# Single-residue swaps in a minibinder against a HigA2-like protein

The starting design was a helical minibinder of 93 residues that could not be placed with confidence on its target, a HigA2-like helix-turn-helix domain-containing protein from Cyanophyceae.

Target sequence, possibly one domain of the protein: MNQDINFCPGSGNIFEDLGFENADEMLAKAELTRQINLIIQQRQLTDEEISQLLSIEPSQVIELEKGKLLRFSTDDLIRFLKALGKDVEIVVKNTSSISGKLTVTDTESNVMVS

Starting design: SSMRERLVAMLEKRLAEAEAKGDESADGKLLKKYIKTLIKFMEQGQEKLLKSFEEGNLGKLGMYAADAFKNPKLRKTAEEIIEQIRRIIAESQ

This is the structural model for those sequences.
Amino acid sequence: MNQDINFCPGSGNIFEDLGFENADEMLAKAELTRQINLIIQQRQLTDEEISQLLSIEPSQVIELEKGKLLRFSTDDLIRFLKALGKDVEIVVKNTSSISGKLTVTDTESNVMVS
Amino acid sequence: SSMRERLVAMLEKRLAEAEAKGDESADGKLLKKYIKTLIKFMEQGQEKLLKSFEEGNLGKLGMYAADAFKNPKLRKTAEEIIEQIRRIIAESQ
């Protein structure tokens, strides 16, 4: 398994290290946004094409590209990934901690397969 | 020398080291972006955290950090920088 899953265990969360309360949620949103922006760049989409594909206003396209995490909910980002042709799988696991964590894993397109 | 000044000074030293390597590959550019966004964030201080959020700087930091931590060539360096940040914060308490 040479594919690095975009998984941030333990001290790999910059927001946690900086003291944010919702650090795992913030990192998950940043990862979702990163994947969206990577697809946009790889497909060389124009702002107008993005606006149409995601059903968002042109000003929101700018905000998305700038990584303005407060402008979009996690649900929004999941919808955007689906609109861009990604399947999103949600896996719920038991936790050994006092409370659960939220992570986003990039399986590099072959995970339905692995 | 405040906690913020110490953090910025450490990060600027790390940036200078990365620049001195002259690595213009995607990996070298990513490391420099990661360090630069940390510097910008630290310069704004806690009272400007919401403004940094609204400007997208925190989103970019999160994205570059995620890339650096999953990159086998950069992960150790990115983790060392975080450890240095944590040590400076702890020493300032």
């Amino acid at each position: 398994m040479n594919q690095d899953i975009n998984f941030c265990p333990g001290s790999g969360n910059i927001f946690e290290d900086l003291g944010f309360e919702n650090a795992d949620e913030m990192l998950a949103k940043a990862e979702l946004t990163r994947q969206i922006n990577l697809i946009i760049q790889q497909r060389q989409l124009t702002d107008e094409e993005i606006s149409q594909l995601l059903s968002i206003e042109p000003s929101q396209v700018i905000e998305l590209e700038k990584g303005k995490l407060l402008r979009f909910s996690t649900d929004d980002l999941i919808r955007f990934l689906k609109a861009l042709g990604k399947d999103v799988e949600i896996v719920v696991k038991n936790t050994s901690s006092i409370s659960g964590k939220l992570t986003v894993t990039d399986t590099e397109s072959n995970v339905m397969v692995s | 020398s405040s906690m913020r000044e110490r953090l910025v000074a450490m990060l600027e030293k790390r940036l200078a080291e990365a620049e001195a390597k002259g690595d213009e590959s995607a990996d070298g550019k990513l490391l420099k972006k990661y360090i630069k966004t940390l510097i910008k964030f630290m310069e704004q201080g806690q009272e400007k955290l919401l403004k940094s959020f609204e400007e997208g700087n925190l989103g970019k930091l999160g994205m570059y950090a995620a890339d650096a931590f999953k990159n086998p060539k950069l992960r150790k360096t990115a983790e060392e920088i975080i450890e240095q940040i944590r040590r400076i914060i702890a020493e300032s308490q």

All structures and outcomes were computed, not measured, by predicting each complex and assessing its interface. Each design carried one swap in the binder and was compared with the reference, meaning the best design up to that point.

1. G62L, in helix 4, was predicted to diminish binding. Leucine added bulk where there had been no side chain, but neither design had a reliable placement on the target, so contacts could not explain the result.

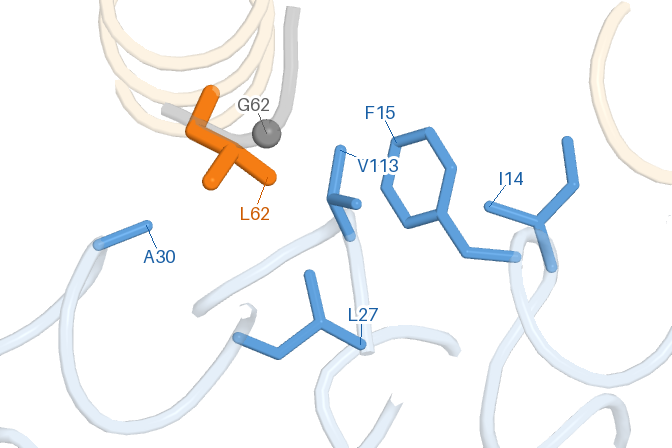
G62L, with the old residue in gray, the new one in orange and target residues I14, F15, L27, A30 and V113 in blue. Only one of the repeated predictions is pictured each time, with dashes for its possible hydrogen bonds; some don't hold up in repeat predictions, and the text doesn't count them.

2. With K70I, also in helix 4, computed binding went down. A flexible, positively charged side chain became a branched hydrophobic one. The binder's position remained uncertain, leaving the cause unknown.

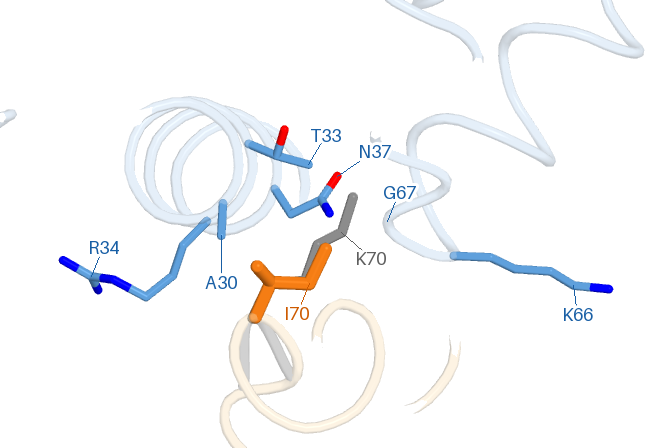
K70I near target A30, T33, R34 and N37, with the old binder laid onto the new pose.

3. F53D increased predicted affinity greatly, and this design became the reference. The binder now adopted a defined pose, in which its loop residue D53 just grazed target K68. An acid may have suited the neighbourhood of that lysine better than an aromatic ring did, although so faint a contact hardly explained the size of the gain.

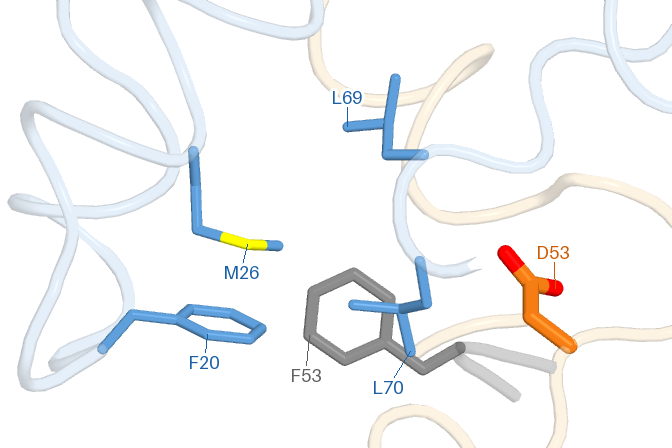
F53D with target F20, M26, L69 and L70.

4. E83L, in helix 5, left computed binding about the same and was not kept. The glutamate had brushed target N6 and F7, whereas the leucine made no persistent contact, suggesting that this peripheral position contributed little.

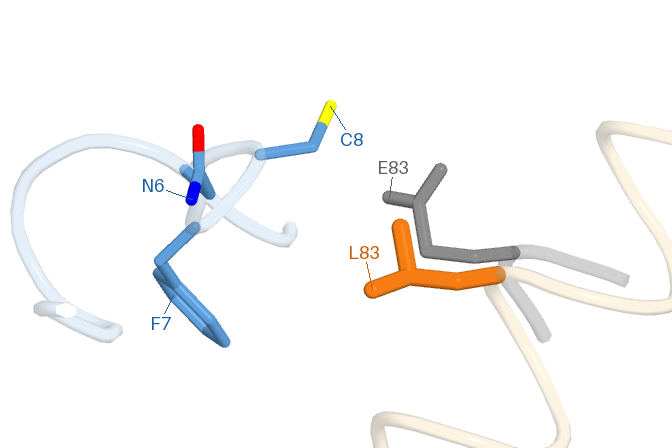
E83L beside target N6, F7 and C8.

5. The modelled interface improved with F41V, which was carried forward. In helix 2, the phenylalanine had rested against target L18 and F20; valine kept only F20, and binder L58 lost its packing on target L70. The contacts alone did not account for the gain, though a smaller hydrophobic residue may have fitted more comfortably beside the target's ring.

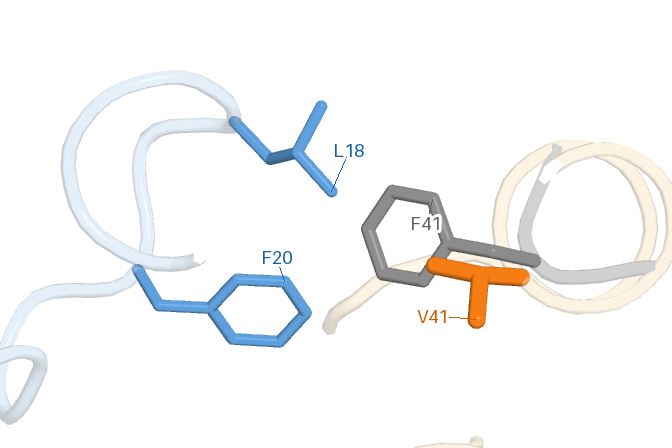
F41V with target L18 and F20.

6. L50F, in helix 3, weakened the modelled interaction. Leucine had lain against target F20, but phenylalanine met target L70 instead. Binder L49 and D53 gained packing, while binder L58 left target F20, binder M63 left target T33, and binder E54 lost its backbone hydrogen bond to target K68. The larger ring apparently rearranged the interface at a net cost.

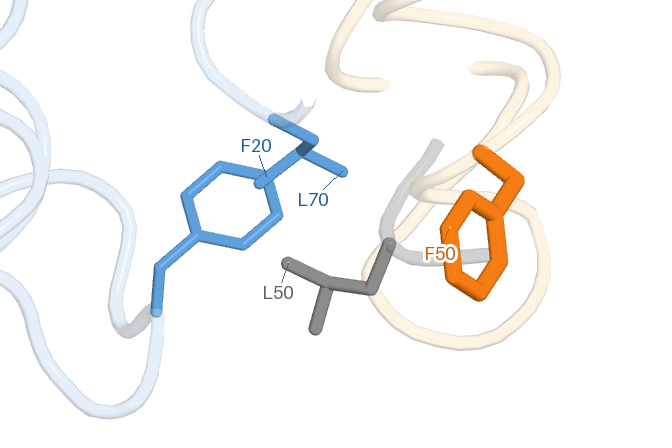
L50F with target F20 and L70.

7. Predicted affinity decreased sharply with A66G, in helix 4. The alanine had only skimmed target E31 and R34, yet with glycine this contact vanished and the pose shifted. Despite new packing elsewhere, backbone hydrogen bonds from binder E54 to target K68 and from binder G59 to target G67 were lost. The methyl group may have helped seat the helix, which flexible glycine would also tend to destabilise.

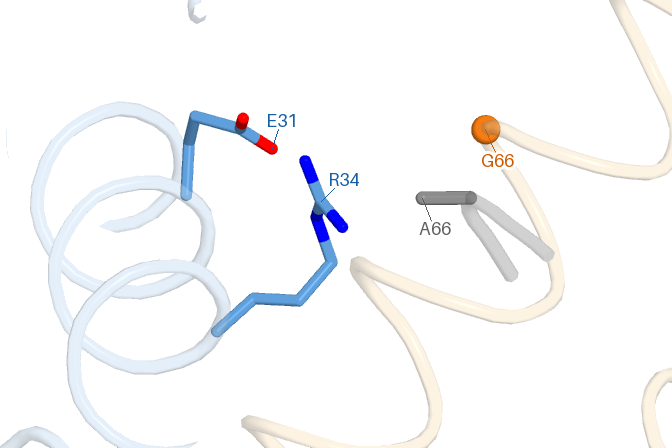
A66G near target E31 and R34.

8. G56I made the modelled interface deteriorate markedly. This loop glycine had lightly touched target K66, G67 and K68, and isoleucine packed against K66. Binder D53 gained a salt bridge to target K68, but binder E54 lost both its salt bridge and its backbone hydrogen bond there, and binder G59 lost its bond to target G67. The loop probably needed glycine's small size or conformational freedom to align the two backbones.

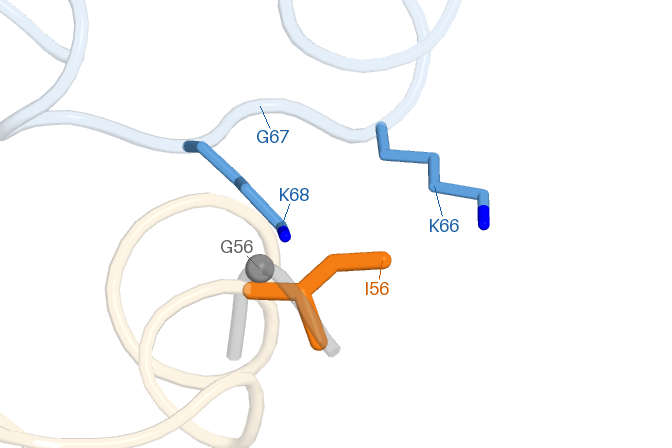
G56I beside target K66, G67 and K68.

9. Computed binding fell with Q46L, in helix 3. Glutamine had both packed against target F20 and hydrogen-bonded to the backbone of target G19. Leucine lay along target L18, G19 and F20, but its side chain could form no such bond, and binder V41 lost contact with target F20. Broader hydrophobic contact seemed a poor substitute for the polar anchor.

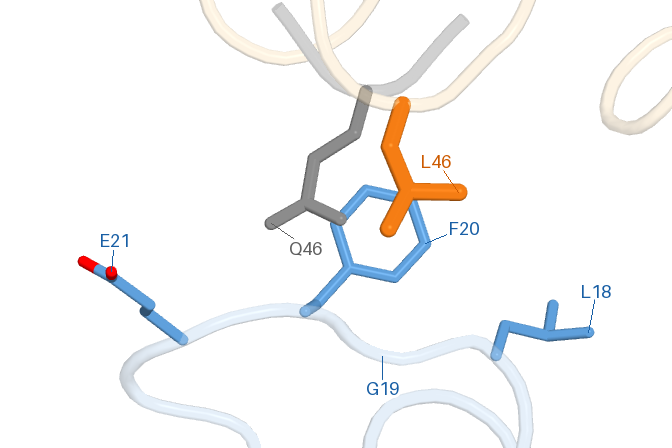
Q46L with target L18, G19, F20 and E21.

10. A68E, in helix 4, was predicted to diminish binding severely. The alanine had made no consistent contact with the target, yet the variant could no longer be placed reliably. Lost side-chain contacts were thus no explanation; the larger, charged residue may have disturbed the binder's own packing.

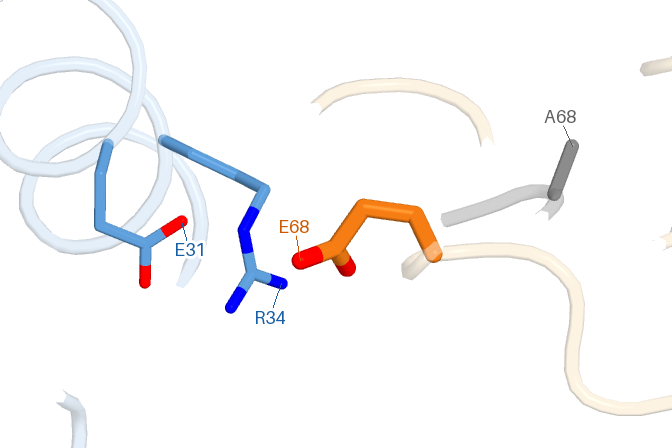
A68E laid onto the earlier design's pose, with target E31 and R34.

11. With K70D, computed binding dropped steeply. The lysine had sat close to the positive charge of target R34, so an acid might have seemed a better partner, but the complex lost its defined arrangement. As isoleucine had also fared worse here, lysine probably offered something that simple charge pairing overlooked.

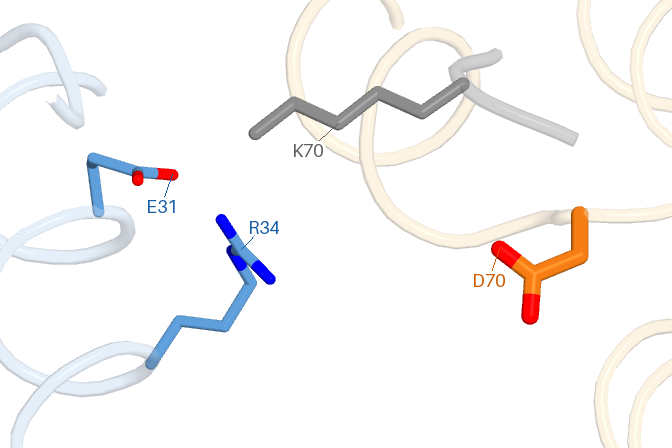
K70D laid onto the earlier design's pose, with target E31 and R34.

12. L49Y, in helix 3, decreased predicted affinity. Leucine had scarcely reached target L70, whereas tyrosine packed against both F20 and L70, and binder D53 gained contacts with target K68 and L69. These gains were apparently outweighed in helix 4, where binder G59, M63 and D67 lost their links to target G67, T33 and R34, respectively.

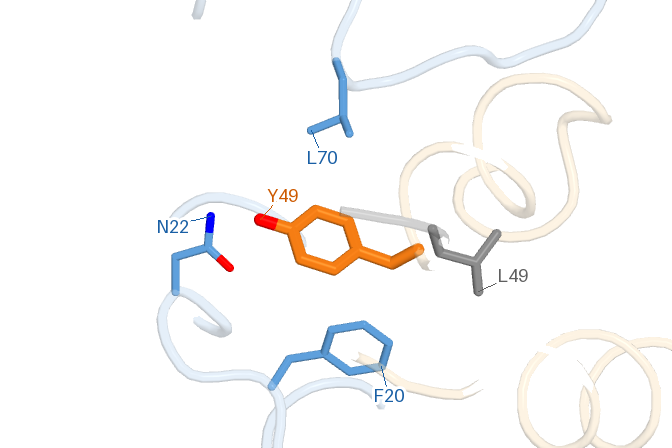
L49Y with target F20, N22 and L70.

13. Predicted affinity was essentially unchanged by E55D, and the reference stood. Either acid at this loop position made only glancing contact with target K66, so side-chain length appeared to matter little.

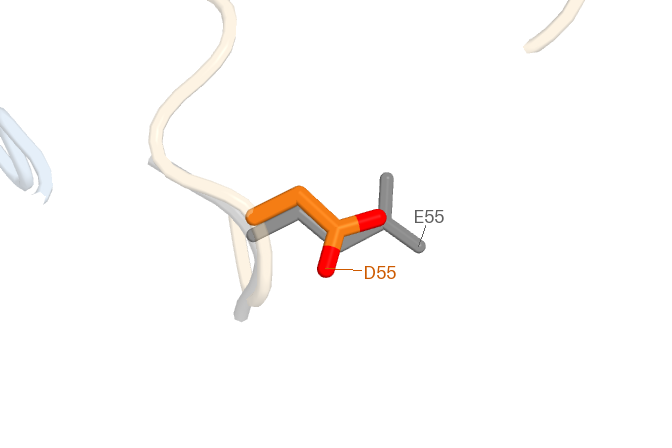
E55D, with no target residue close enough to be drawn.

14. The modelled interaction got weaker with L50I. Isoleucine gave up leucine's packing against target F20 and merely brushed target L70. As with phenylalanine, binder L49 and D53 gained contacts while binder E54, L58 and M63 lost some. Together, the two swaps suggested that leucine's shape mattered here beyond its hydrophobicity.

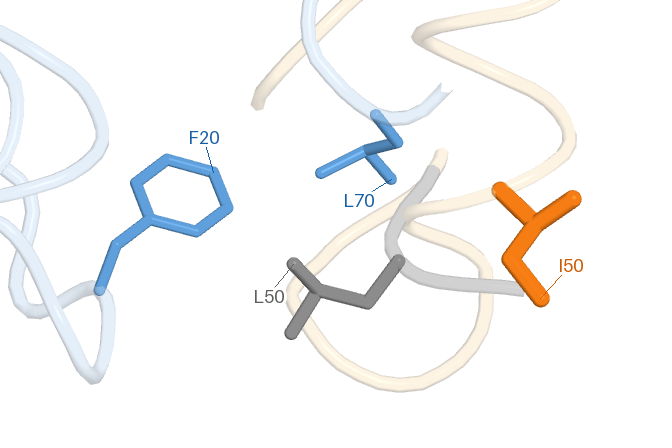
L50I with target F20 and L70.

15. V41R sent computed binding far down. Valine had nestled against target F20, and with arginine the binder had no dependable placement. A long, charged side chain was probably hard to accommodate at this hydrophobic patch.

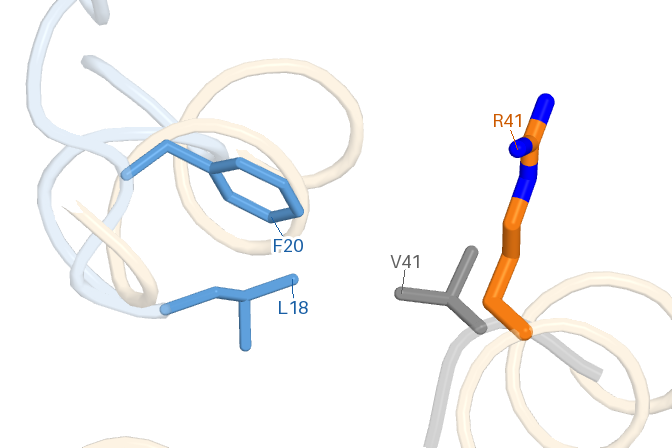
V41R laid onto the earlier design's pose, with target L18 and F20.

16. D67E, in helix 4, made no appreciable difference to predicted affinity and was not retained. Aspartate had formed a salt bridge with target R34, which the longer glutamate only grazed. That bridge therefore seemed to add little by itself.

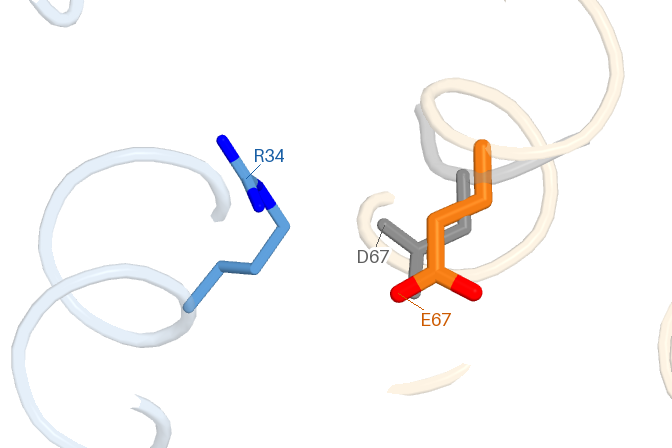
D67E beside target R34.

17. A66I was predicted to boost binding, and this design became the reference. Where alanine had made marginal contact with target E31 and R34, isoleucine packed against L27, A30, E31 and R34 along the target helix. Binder R86 also gained a hydrogen bond to the backbone of target P9. The ranking of glycine, alanine and isoleucine suggested that this site rewarded nonpolar bulk, which can also cover the aliphatic stems of charged residues.

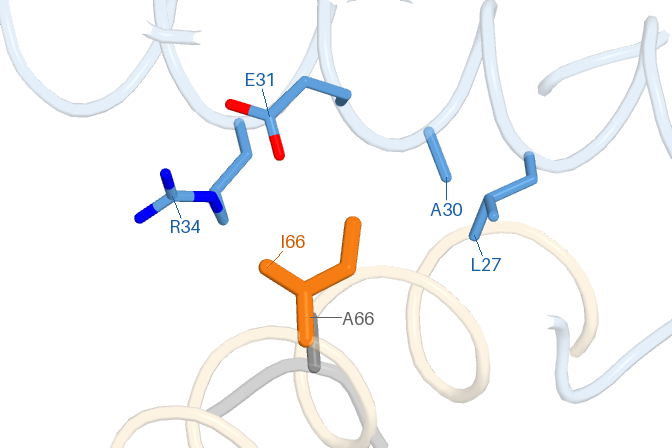
A66I with target L27, A30, E31 and R34.

18. Computed binding held about level with I85F, in helix 5, so isoleucine stayed. Both side chains rested on target L18, although with phenylalanine binder Q46 lost a hydrogen bond to that residue's backbone. The site appeared to tolerate a ring without profiting from it.

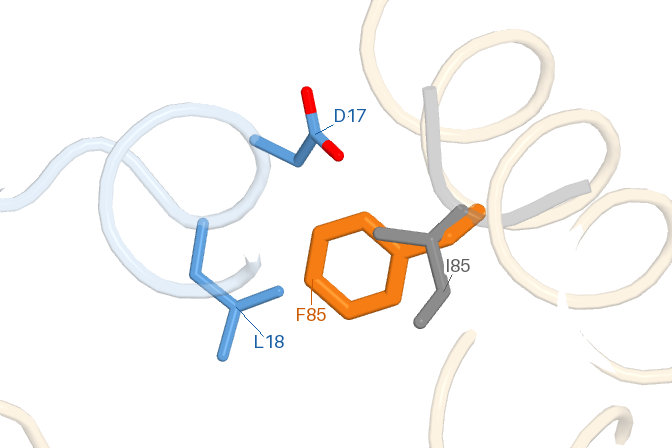
I85F with target D17 and L18.

19. The modelled interface deteriorated substantially with M63Y, in helix 4. Tyrosine kept methionine's packing against target T33 and R34 and added a hydrogen bond to target N37. Elsewhere, however, contacts were reshuffled: binder L49 replaced L50 on target F20, and binder R86 lost its bond to target P9. The rigid ring may have displaced the binder where flexible methionine had adapted.

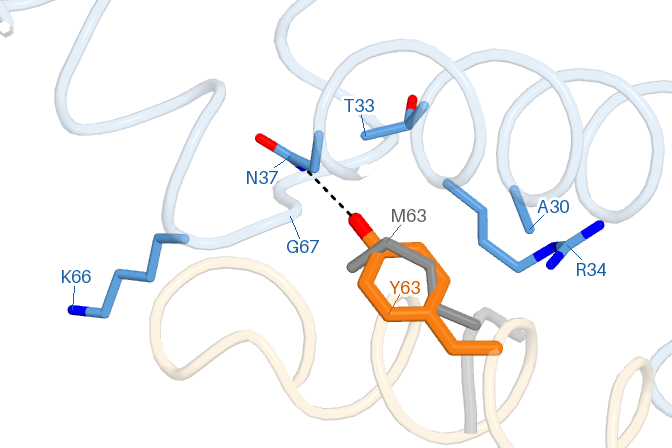
M63Y with target A30, T33, R34, N37, K66 and G67.

The best design in the series was design 17, which combined F53D, F41V and A66I. Its predicted binding was far stronger than that of the starting design, and its interface was modelled with confidence.

Final design: SSMRERLVAMLEKRLAEAEAKGDESADGKLLKKYIKTLIKVMEQGQEKLLKSDEEGNLGKLGMYAIDAFKNPKLRKTAEEIIEQIRRIIAESQ

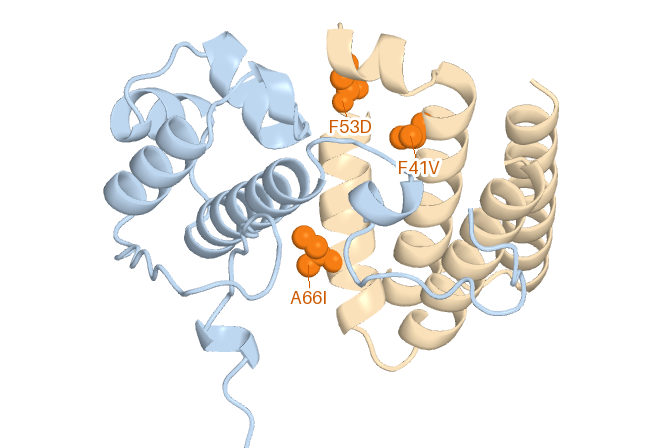
The whole final complex, with the target in pale blue, the binder in pale orange and the side chains changed by F41V, F53D and A66I as orange spheres.

Overall, the predictions favored hydrophobic cover for target I14, F15, L18, F20 and M26, supplied by binder M42, L50, L58, L61, A65, I82 and I85. Along the target helix from L27 to R34, they favored isoleucine at binder position 66 and flexible methionine at 63. Polar contacts framed these surfaces: binder Q46, G59 and R86 hydrogen-bonded to the backbone of target L18, G67 and P9, respectively, and binder E54 held target K68 through a salt bridge and a backbone hydrogen bond.

In the binder, the predictions also preferred a small hydrophobic residue at 41, leucine at 49 and 50, aspartate over phenylalanine at 53, glycine at 56 and 62, and alanine at 68. Lysine was preferred at 70, where it hydrogen-bonded to target S109 despite lying near target R34. The swaps to avoid were those that put charge at binder position 41 or 68, aromatic rings at 49, 50 or 63, or glycine at 66, and those that bought local packing at the expense of hydrogen bonds to the target's loops.